Scientist: The target is a pyridoxamine 5'-phosphate oxidase family protein: MAFSQQIKDLIFNAHKDHCVCMLATVGDDGPNISPKGSVIIYDDEHLAYWERSKKAALKNVQNDNRVVVMYSNKALAEGGGLDLPGGIIRFYGTAEIHERGEFRDKVRTMLQEREIDHEGAEEGFAVLIKLDRAVDMRGKPVN

The starting antibody Fv, numbered sequentially along each chain, is: VH: QVQLQESGPGLVKPSQTLSLTCSFSGFSSTTGPYWWGWIRQPSGKGLEWLAYIAFNGITYYNPSLKSRLTISKDTSKNQVSLKITSVTAADTAVYFCARMTPISFDYWGQGTLVTVSS VL: DIQMTQSTSSLSASVGDRVTITCRASQRIYNHLAWYQQKPGKAVKLLIYYANKLQSGVPSRFSGSGSGTDYTLTISSLQQEDFATYFCQQHYTAPLTFGQGTKLEIK

This is the structural model for those sequences.
Amino acid sequence: MAFSQQIKDLIFNAHKDHCVCMLATVGDDGPNISPKGSVIIYDDEHLAYWERSKKAALKNVQNDNRVVVMYSNKALAEGGGLDLPGGIIRFYGTAEIHERGEFRDKVRTMLQEREIDHEGAEEGFAVLIKLDRAVDMRGKPVN
Amino acid sequence: QVQLQESGPGLVKPSQTLSLTCSFSGFSSTTGPYWWGWIRQPSGKGLEWLAYIAFNGITYYNPSLKSRLTISKDTSKNQVSLKITSVTAADTAVYFCARMTPISFDYWGQGTLVTVSS
Amino acid sequence: DIQMTQSTSSLSASVGDRVTITCRASQRIYNHLAWYQQKPGKAVKLLIYYANKLQSGVPSRFSGSGSGTDYTLTISSLQQEDFATYFCQQHYTAPLTFGQGTKLEIK
């Protein structure tokens, strides 16, 4: 199954829509959650995001690569043409860090202009998330 | 439906600049990231990738032609352009534009023939 | 640069035949391999992406396989409309490169 274009667009525009995706990571010092404004559906089996801050989320992923990404959009929870209960998607997967190489270069071409204009963006890493599943609030696959 | 159409001069003299335009439709400004590429094919020969441009303006060029190539976009007109300077007979080919994903060129135009001849 | 090699430039077959076309990369491309169909006077058509995934609208008789450096396009039962030229292409690293093409002709 593949993600619909509507879902791809929702994730691509999450930051602009004030629905920034949240990244949950597992660490020795406990869990971490952080907003990631660059989350995108990279292909049918992967998310990607750009890691420029290199703080707790990066350290956690380097040690334990299990992650969850959540998208939440209240406007969609109130109904409409999308069959997305609660306006929520959870993406479960494992992270892979690309400090250099073609995957990094491709993810860089996917960034919104404000992300590439950020200080430190040129030194950032691409993080690919191989998806185990992507589900709505009821646990039903969205892909 | 994504649709692409190339336009070009048909005939160009040696040493001149070849200018190509790709017009595209079938997506909205809120659609996810998109890239556009140029590929050419000399008569009876294989395909050669020339360049691509991402929606955020990042460009990549085939190194064998890099000094002669310029790719640009005009999002207000839904157009991508390619210029090739100092053309020779070796630049005679059918030129294709194509939409690009991270892993393929998923939609192609019909192609436009450009002949470089005195 | 990654060279893509299609060792067979031309292949003759009959309607109903099972056809395989091979493609070899000069280095690993991590399944970033696409197959295209080209017919004279028509836009090039994507058939297979990511080595084995079928593009929407492409008949299920087309399939892709392979990994590492060796990839195969298979047409399980050849139809009249399948006589065309087939290209493989790596999308792993720039410069993006194509195989030389394999022309599939009526026997």
């Amino acid at each position: 199954m593949a993600f619909s274009q509507q879902i791809k667009d929702l994730i691509f525009n999450a930051h602009k829509d004030h629905c920034v995706c949240m990244l949950a990571t597992v660490g020795d010092d406990g869990p971490n959650i952080s907003p990631k404004g660059s989350v995108i559906i990279y292909d049918d089996e992967h998310l990607a995001y750009w890691e420029r801050s290199k703080k707790a989320a990066l350290k956690n992923v380097q040690n334990d690569n299990r992650v969850v990404v959540m998208y939440s959009n209240k406007a969609l929870a109130e109904g409409g043409g999308l069959d997305l209960p609660g306006g929520i998607i959870r993406f479960y997967g494992t992270a892979e860090i690309h400090e250099r190489g073609e995957f990094r270069d491709k993810v860089r071409t996917m960034l919104q202009e404000r992300e590439i204009d950020h200080e430190g963006a040129e030194e950032g890493f691409a993080v690919l998330i191989k998806l185990d599943r992507a589900v709505d609030m009821r646990g039903k696959p969205v892909n | 439906q994504v649709q692409l159409q190339e336009s070009g001069p048909g005939l160009v003299k040696p040493s001149q600049t070849l200018s190509l335009t790709c017009s595209f439709s079938g997506f909205s400004s809120t659609t996810g990231p998109y890239w556009w590429g140029w590929i050419r094919q000399p008569s009876g020969k294989g395909l050669e990738w020339l360049a691509y441009i991402a929606f955020n303006g990042i460009t990549y060029y085939n190194p064998s032609l890099k000094s002669r190539l310029t790719i640009s976009k005009d999002t207000s007109k839904n157009q991508v352009s390619l210029k090739i300077t100092s053309v020779t007979a070796a630049d005679t080919a059918v030129y294709f534009c194509a939409r690009m994903t991270p892993i393929s060129f998923d939609y192609w135009g019909q192609g436009t023939l450009v002949t470089v001849s005195s | 640069d990654i060279q893509m090699t299609q060792s067979t430039s031309s292949l003759s077959a009959s309607v109903g035949d099972r056809v395989t076309i091979t493609c070899r990369a000069s280095q690993r491309i991590y399944n970033h391999l696409a197959w295209y169909q080209q017919k004279p006077g028509k836009a090039v058509k994507l058939l297979i992406y990511y080595a084995n995934k079928l593009q929407s609208g492409v008949p299920s008789r087309f399939s892709g396989s392979g990994s590492g450096t060796d990839y195969t396009l298979t047409i399980s039962s050849l139809q009249q409309e399948d006589f065309a030229t087939y290209f493989c292409q790596q999308h792993y690293t720039a410069p993006l490169t194509f195989g030389q093409g394999t022309k599939l002709e009526i026997k």

Every structure and binding effect we discuss is computed, not measured.

The first round swaps VH Y60, which rests against target T109, for tryptophan. Does Y60W leave affinity intact?

Colleague: No, predicted affinity drops, so the starting design remains our template. The variant has no reliable modelled placement, but the larger ring may be too bulky for this spot.

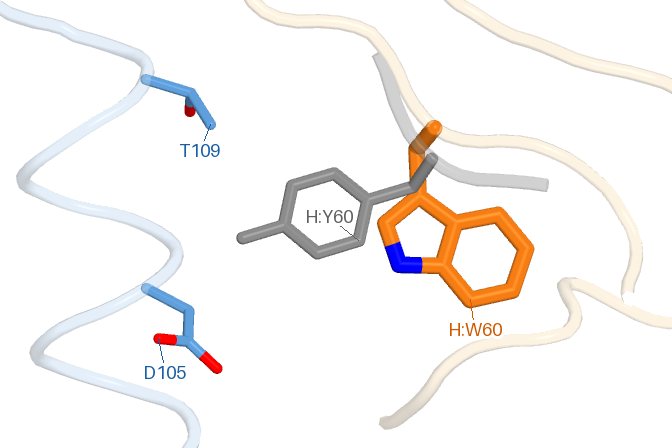
VH Y60W near target D105 and T109, with the old side chain gray, the new one orange and target residues blue. The close-ups each come from a single predicted structure, whose polar contacts are dashed; the text follows the consensus of the predictions, so the two can differ.

Scientist: VH F55 nestles against target F12, M110, L111 and Q112, while VL T93 hydrogen-bonds to target E102. Before I order VH F55M with VL T93D, does the pair hurt binding?

Colleague: Yes, predicted binding suffers badly, and no trustworthy complex emerges. Methionine may fill that largely hydrophobic patch less well than a ring, and aspartate could repel E102. Neither swap is kept.

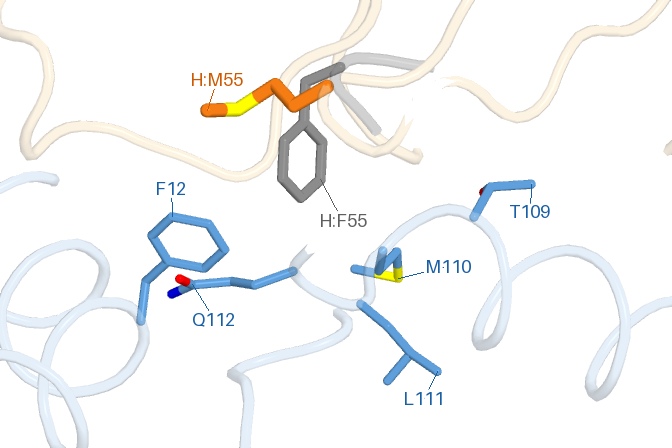
VH F55M beside target F12, M110, L111 and Q112.

Scientist: VH T30 makes a backbone hydrogen bond with target N13. VH N56 bonds to the target backbone at R108, T109 and L111. Suppose T30Y and N56Y are introduced. What happens?

Colleague: Binding is expected to weaken sharply, so the template stays. The new contacts are uncertain. Tyrosine probably cannot reproduce the compact amide's hydrogen bonds, though T30Y may share the blame.

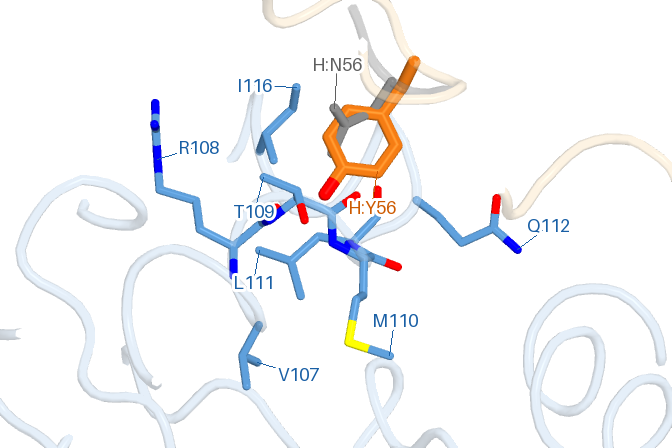
VH N56Y, overlaid on the earlier pose, with target R108, T109, L111 and I116.

Scientist: This round pairs VH T30R, at that N13 contact, with VH I58P, where isoleucine lies against target R108 and T109. Does the modelled complex tighten or loosen?

Colleague: It loosens greatly, with no dependable arrangement, and both swaps are dropped. Proline could distort the backbone and sacrifice isoleucine's packing, but its effect cannot be separated from arginine's.

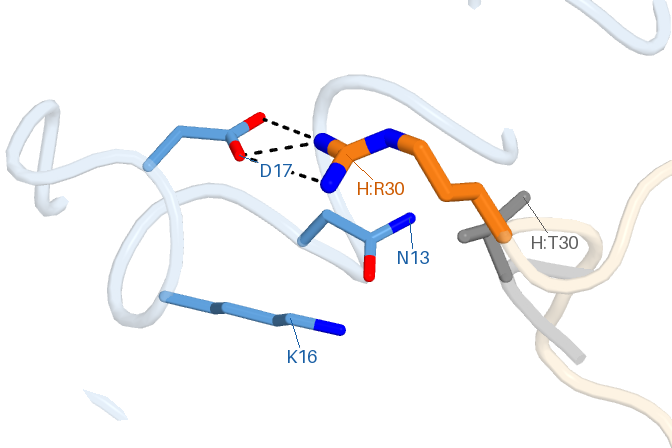
VH T30R near target N13, K16 and D17.

Scientist: VH T31 only grazes target Q5, D9 and F12, and VL H32 leans on target F103. Do VH T31N and VL H32L leave affinity intact?

Colleague: Yes, predicted affinity is about the same, and the template is unchanged. VH N31 hydrogen-bonds to target D9 and makes a backbone bond with Q5. However, VL L32 leaves F103 and merely brushes target K106, and VH G32 loses its backbone bond to D9. Gains and losses may cancel.

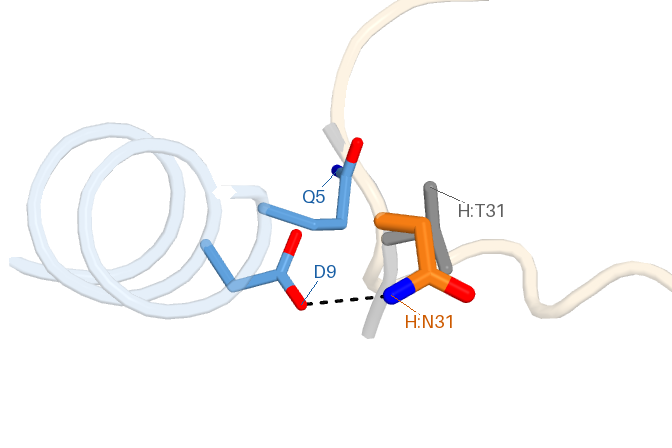
VH T31N with target Q5 and D9.

Scientist: VH F55I replaces the ring against target F12 and M110, and VL H32Y changes the histidine on target F103. Before they go on the order sheet, do they hurt binding?

Colleague: Yes, predicted binding suffers heavily, so we keep neither. The antibody cannot be placed with confidence. Branched isoleucine may cover the patch poorly, and tyrosine may crowd its neighbours.

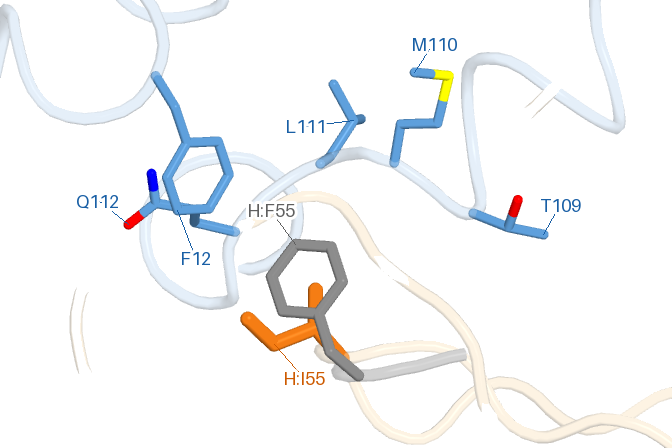
VH F55I against target F12, M110, L111 and Q112.

Scientist: VH P102 touches target Y42 and M110 and makes a backbone bond with K106. Suppose P102Y comes in with VH T30K, at the N13 contact. What happens to binding?

Colleague: It is predicted to improve, and this becomes the template. VH K30 keeps the backbone bond to N13, while VH Y102 lies against target K8, I41, Y42 and D43. VH Y60 gains contact with target D105 and VL Y50 with D43, although VH G32 and VL H91 lose their backbone bonds. Tyrosine's longer reach is a plausible cause, but the credit belongs to the pair.

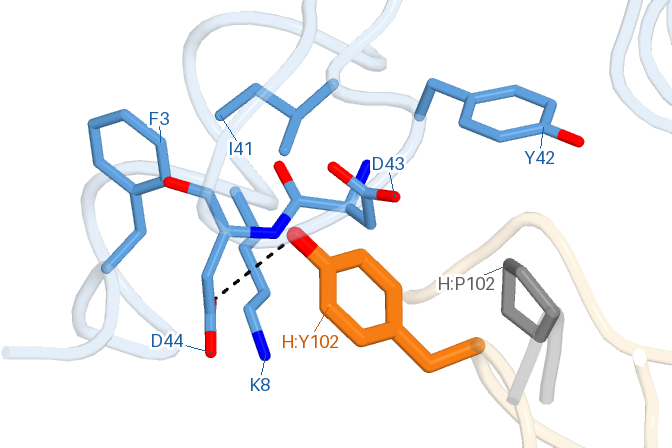
VH P102Y, with the old binder overlaid on the new pose, near target K8, I41, Y42 and D43.

Scientist: VH G32 now just skims target D9 and F12, and VH Y60 sits on target D105 and T109. In the model, do G32I and Y60E tighten or loosen the complex?

Colleague: They loosen the modelled complex and are set aside. VH I32 makes only glancing contact with target Q5, K8, D9 and F12, and VH E60 holds no lasting contact. Glutamate may be unwelcome beside acidic D105, with isoleucine offering little in return.

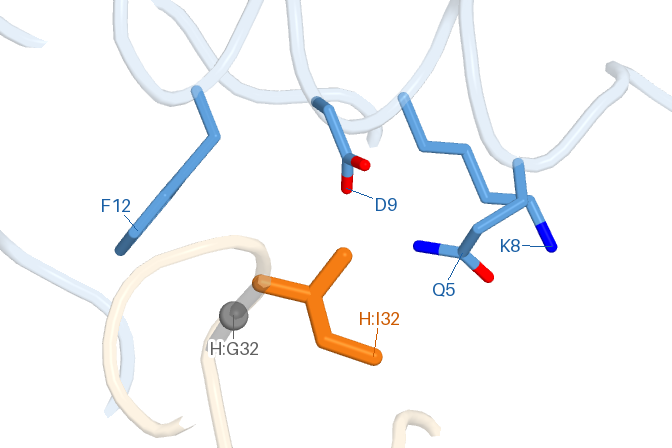
VH G32I near target Q5, K8, D9 and F12.

Scientist: Take VH G32L at that lightly touching glycine, with VH F55I at the target's F12 and M110 patch. Is affinity left intact?

Colleague: No, predicted affinity drops steeply, and the template stands. There is no credible pose to inspect. Losing the aromatic ring is again a suspect, though leucine might also strain a loop that suits glycine.

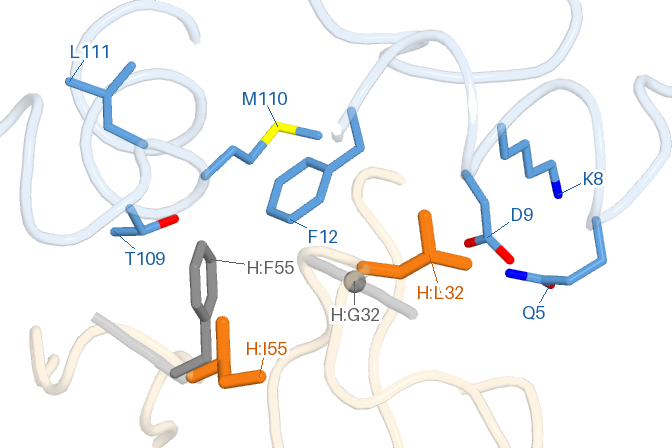
VH F55I and G32L with target D9, F12, M110 and L111.

Scientist: VH A54 tucks against target T109. Before I order A54G alone, does it hurt binding?

Colleague: Yes, predicted binding suffers severely, so alanine stays. The bound geometry becomes uncertain after removal of just a methyl group. That methyl probably fills a snug space against T109, or alanine steadies a loop that glycine leaves too flexible.

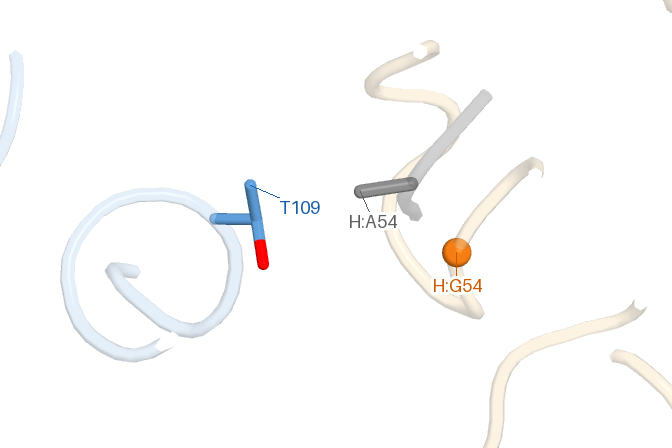
VH A54G beside target T109.

Scientist: Suppose that alanine on T109 grows instead, as VH A54L, while VL Y92M replaces a ring resting on target F103. What happens?

Colleague: Predicted binding weakens greatly, without a convincing pose, and neither swap carries forward. Leucine may overfill the space at T109, while methionine gives up an aromatic pairing. Either could be responsible.

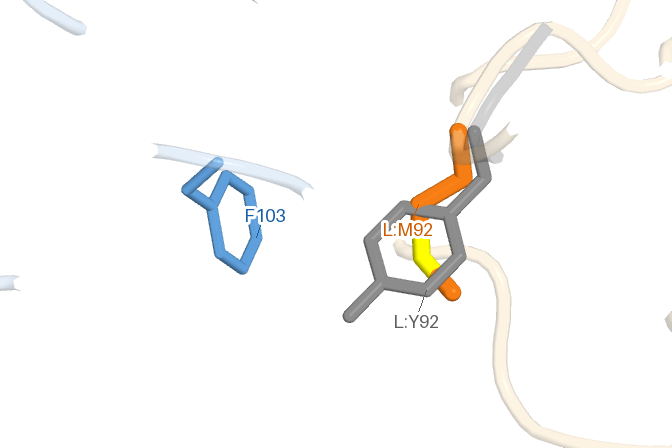
VL Y92M, superimposed on the earlier pose, beside target F103.

Scientist: VH Y60 contacts target D105 and T109, whereas VL P95 has no consistent partner. Do VH Y60L and VL P95T tighten or loosen the modelled complex?

Colleague: They tighten it, giving a new template. VH L60 scarcely reaches D105, but VL T95 hydrogen-bonds to target E102 through both backbone and side chain. VL H32 bonds to target D43, and VL H91 regains its backbone bond to K106. VH Y102 trades target Y42 and D43 for M110. Threonine offers hydrogen-bond donors that proline lacks, which may help, though neither swap is tested alone.

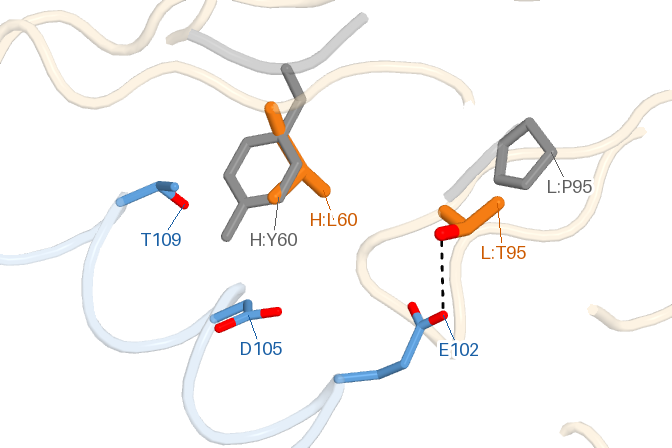
VH Y60L and VL P95T with target E102, D105 and T109.

Scientist: VH I103 makes no sustained contact with the target. Does I103W leave affinity intact?

Colleague: No, predicted affinity actually increases, and the swap joins the template. VH W103 presses against target K106 and M110, and VH T31 gains a hydrogen bond to target D9. Meanwhile VH Y102 leaves M110, VL H32 loses its D43 bond, and VL A94 stops packing against E102. The broad indole probably fills a gap, reaching methionine and the hydrocarbon stretch of lysine.

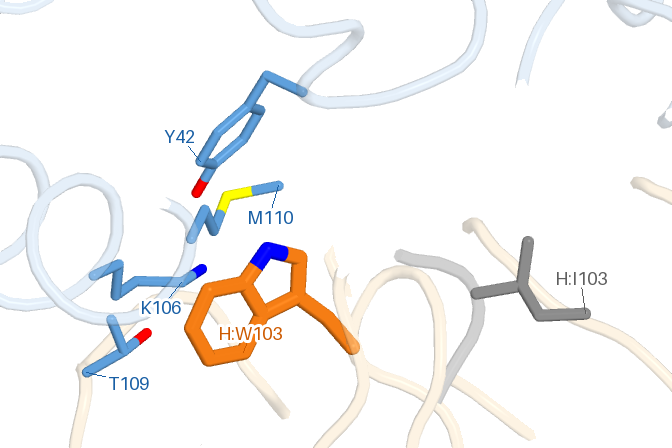
VH I103W, with the old binder superimposed on the new pose, near target Y42, K106, T109 and M110.

Scientist: VH K30 holds the backbone bond to target N13, and VH F55 still covers target F12, M110, L111 and Q112. Before I order K30N with F55I, do they hurt binding?

Colleague: Yes, predicted binding suffers, so the template holds. VH N30 keeps the N13 bond and adds one to target K16. But VH I55 loses the whole patch and only brushes target E113, and VH T31 loses its D9 bond. The lost packing likely outweighs the new polar contact.

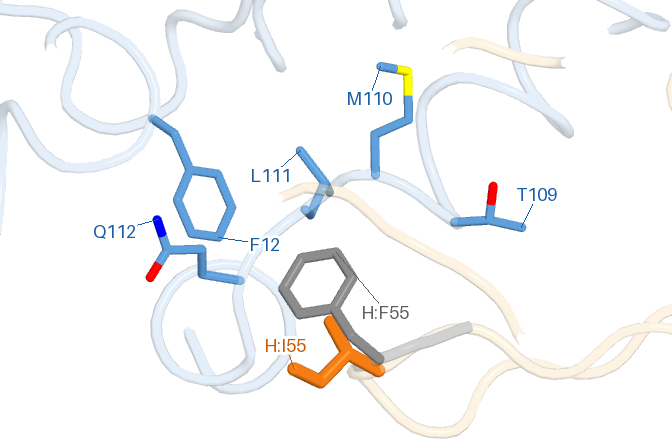
VH F55I with target F12, T109, M110, L111 and Q112.

Scientist: Suppose VL Y92W enlarges the ring lying on target F103. What happens to binding?

Colleague: Little change is predicted, and the template keeps tyrosine. VL W92 still rests on F103, and VH Y102 recovers contact with target Y42. Either ring seems able to serve here.

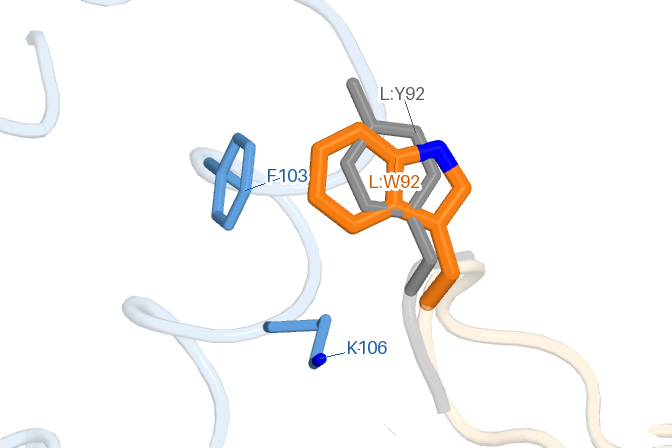
VL Y92W near target F103 and K106.

Scientist: Which design comes out best overall?

Colleague: The one carrying VH T30K, Y60L, P102Y and I103W with VL P95T. It is predicted to bind far better than the start, with a confidently modelled interface: VH: QVQLQESGPGLVKPSQTLSLTCSFSGFSSKTGPYWWGWIRQPSGKGLEWLAYIAFNGITLYNPSLKSRLTISKDTSKNQVSLKITSVTAADTAVYFCARMTYWSFDYWGQGTLVTVSS VL: DIQMTQSTSSLSASVGDRVTITCRASQRIYNHLAWYQQKPGKAVKLLIYYANKLQSGVPSRFSGSGSGTDYTLTISSLQQEDFATYFCQQHYTATLTFGQGTKLEIK

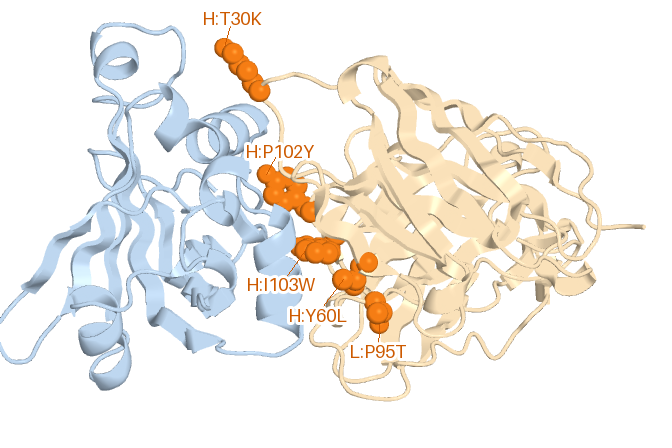
The final complex, with the target pale blue, the binder pale orange and side chains that differ from the start as orange spheres.

Scientist: So what does this target want from a binder?

Colleague: The predictions favor close packing around target T109 and M110. VH P33, W35, F55 and W103 gather around M110, small VH A54 fits against T109, and VH I58 lies alongside. The amide of VH N56 bonds to the target backbone. Single swaps give the clearest support to alanine over glycine at VH 54 and tryptophan over isoleucine at VH 103.

Around that core, the favored design sets aromatic VH Y102 against target K8 and I41, and an aromatic at VL 92 against target F103. VL K53 forms a salt bridge with target D44. Target E102 meets uncharged VL T93 and A94, while the VL T95 bonds are no longer evident, so that swap's role remains uncertain.

The predictions argue against resizing VH A54 or putting tryptophan at VH 60. With less certainty, because those swaps come in pairs, they also disfavor losing the VH F55 ring, bulk at VH 32 or 56, proline at VH 58, and acidic side chains facing target E102 or D105.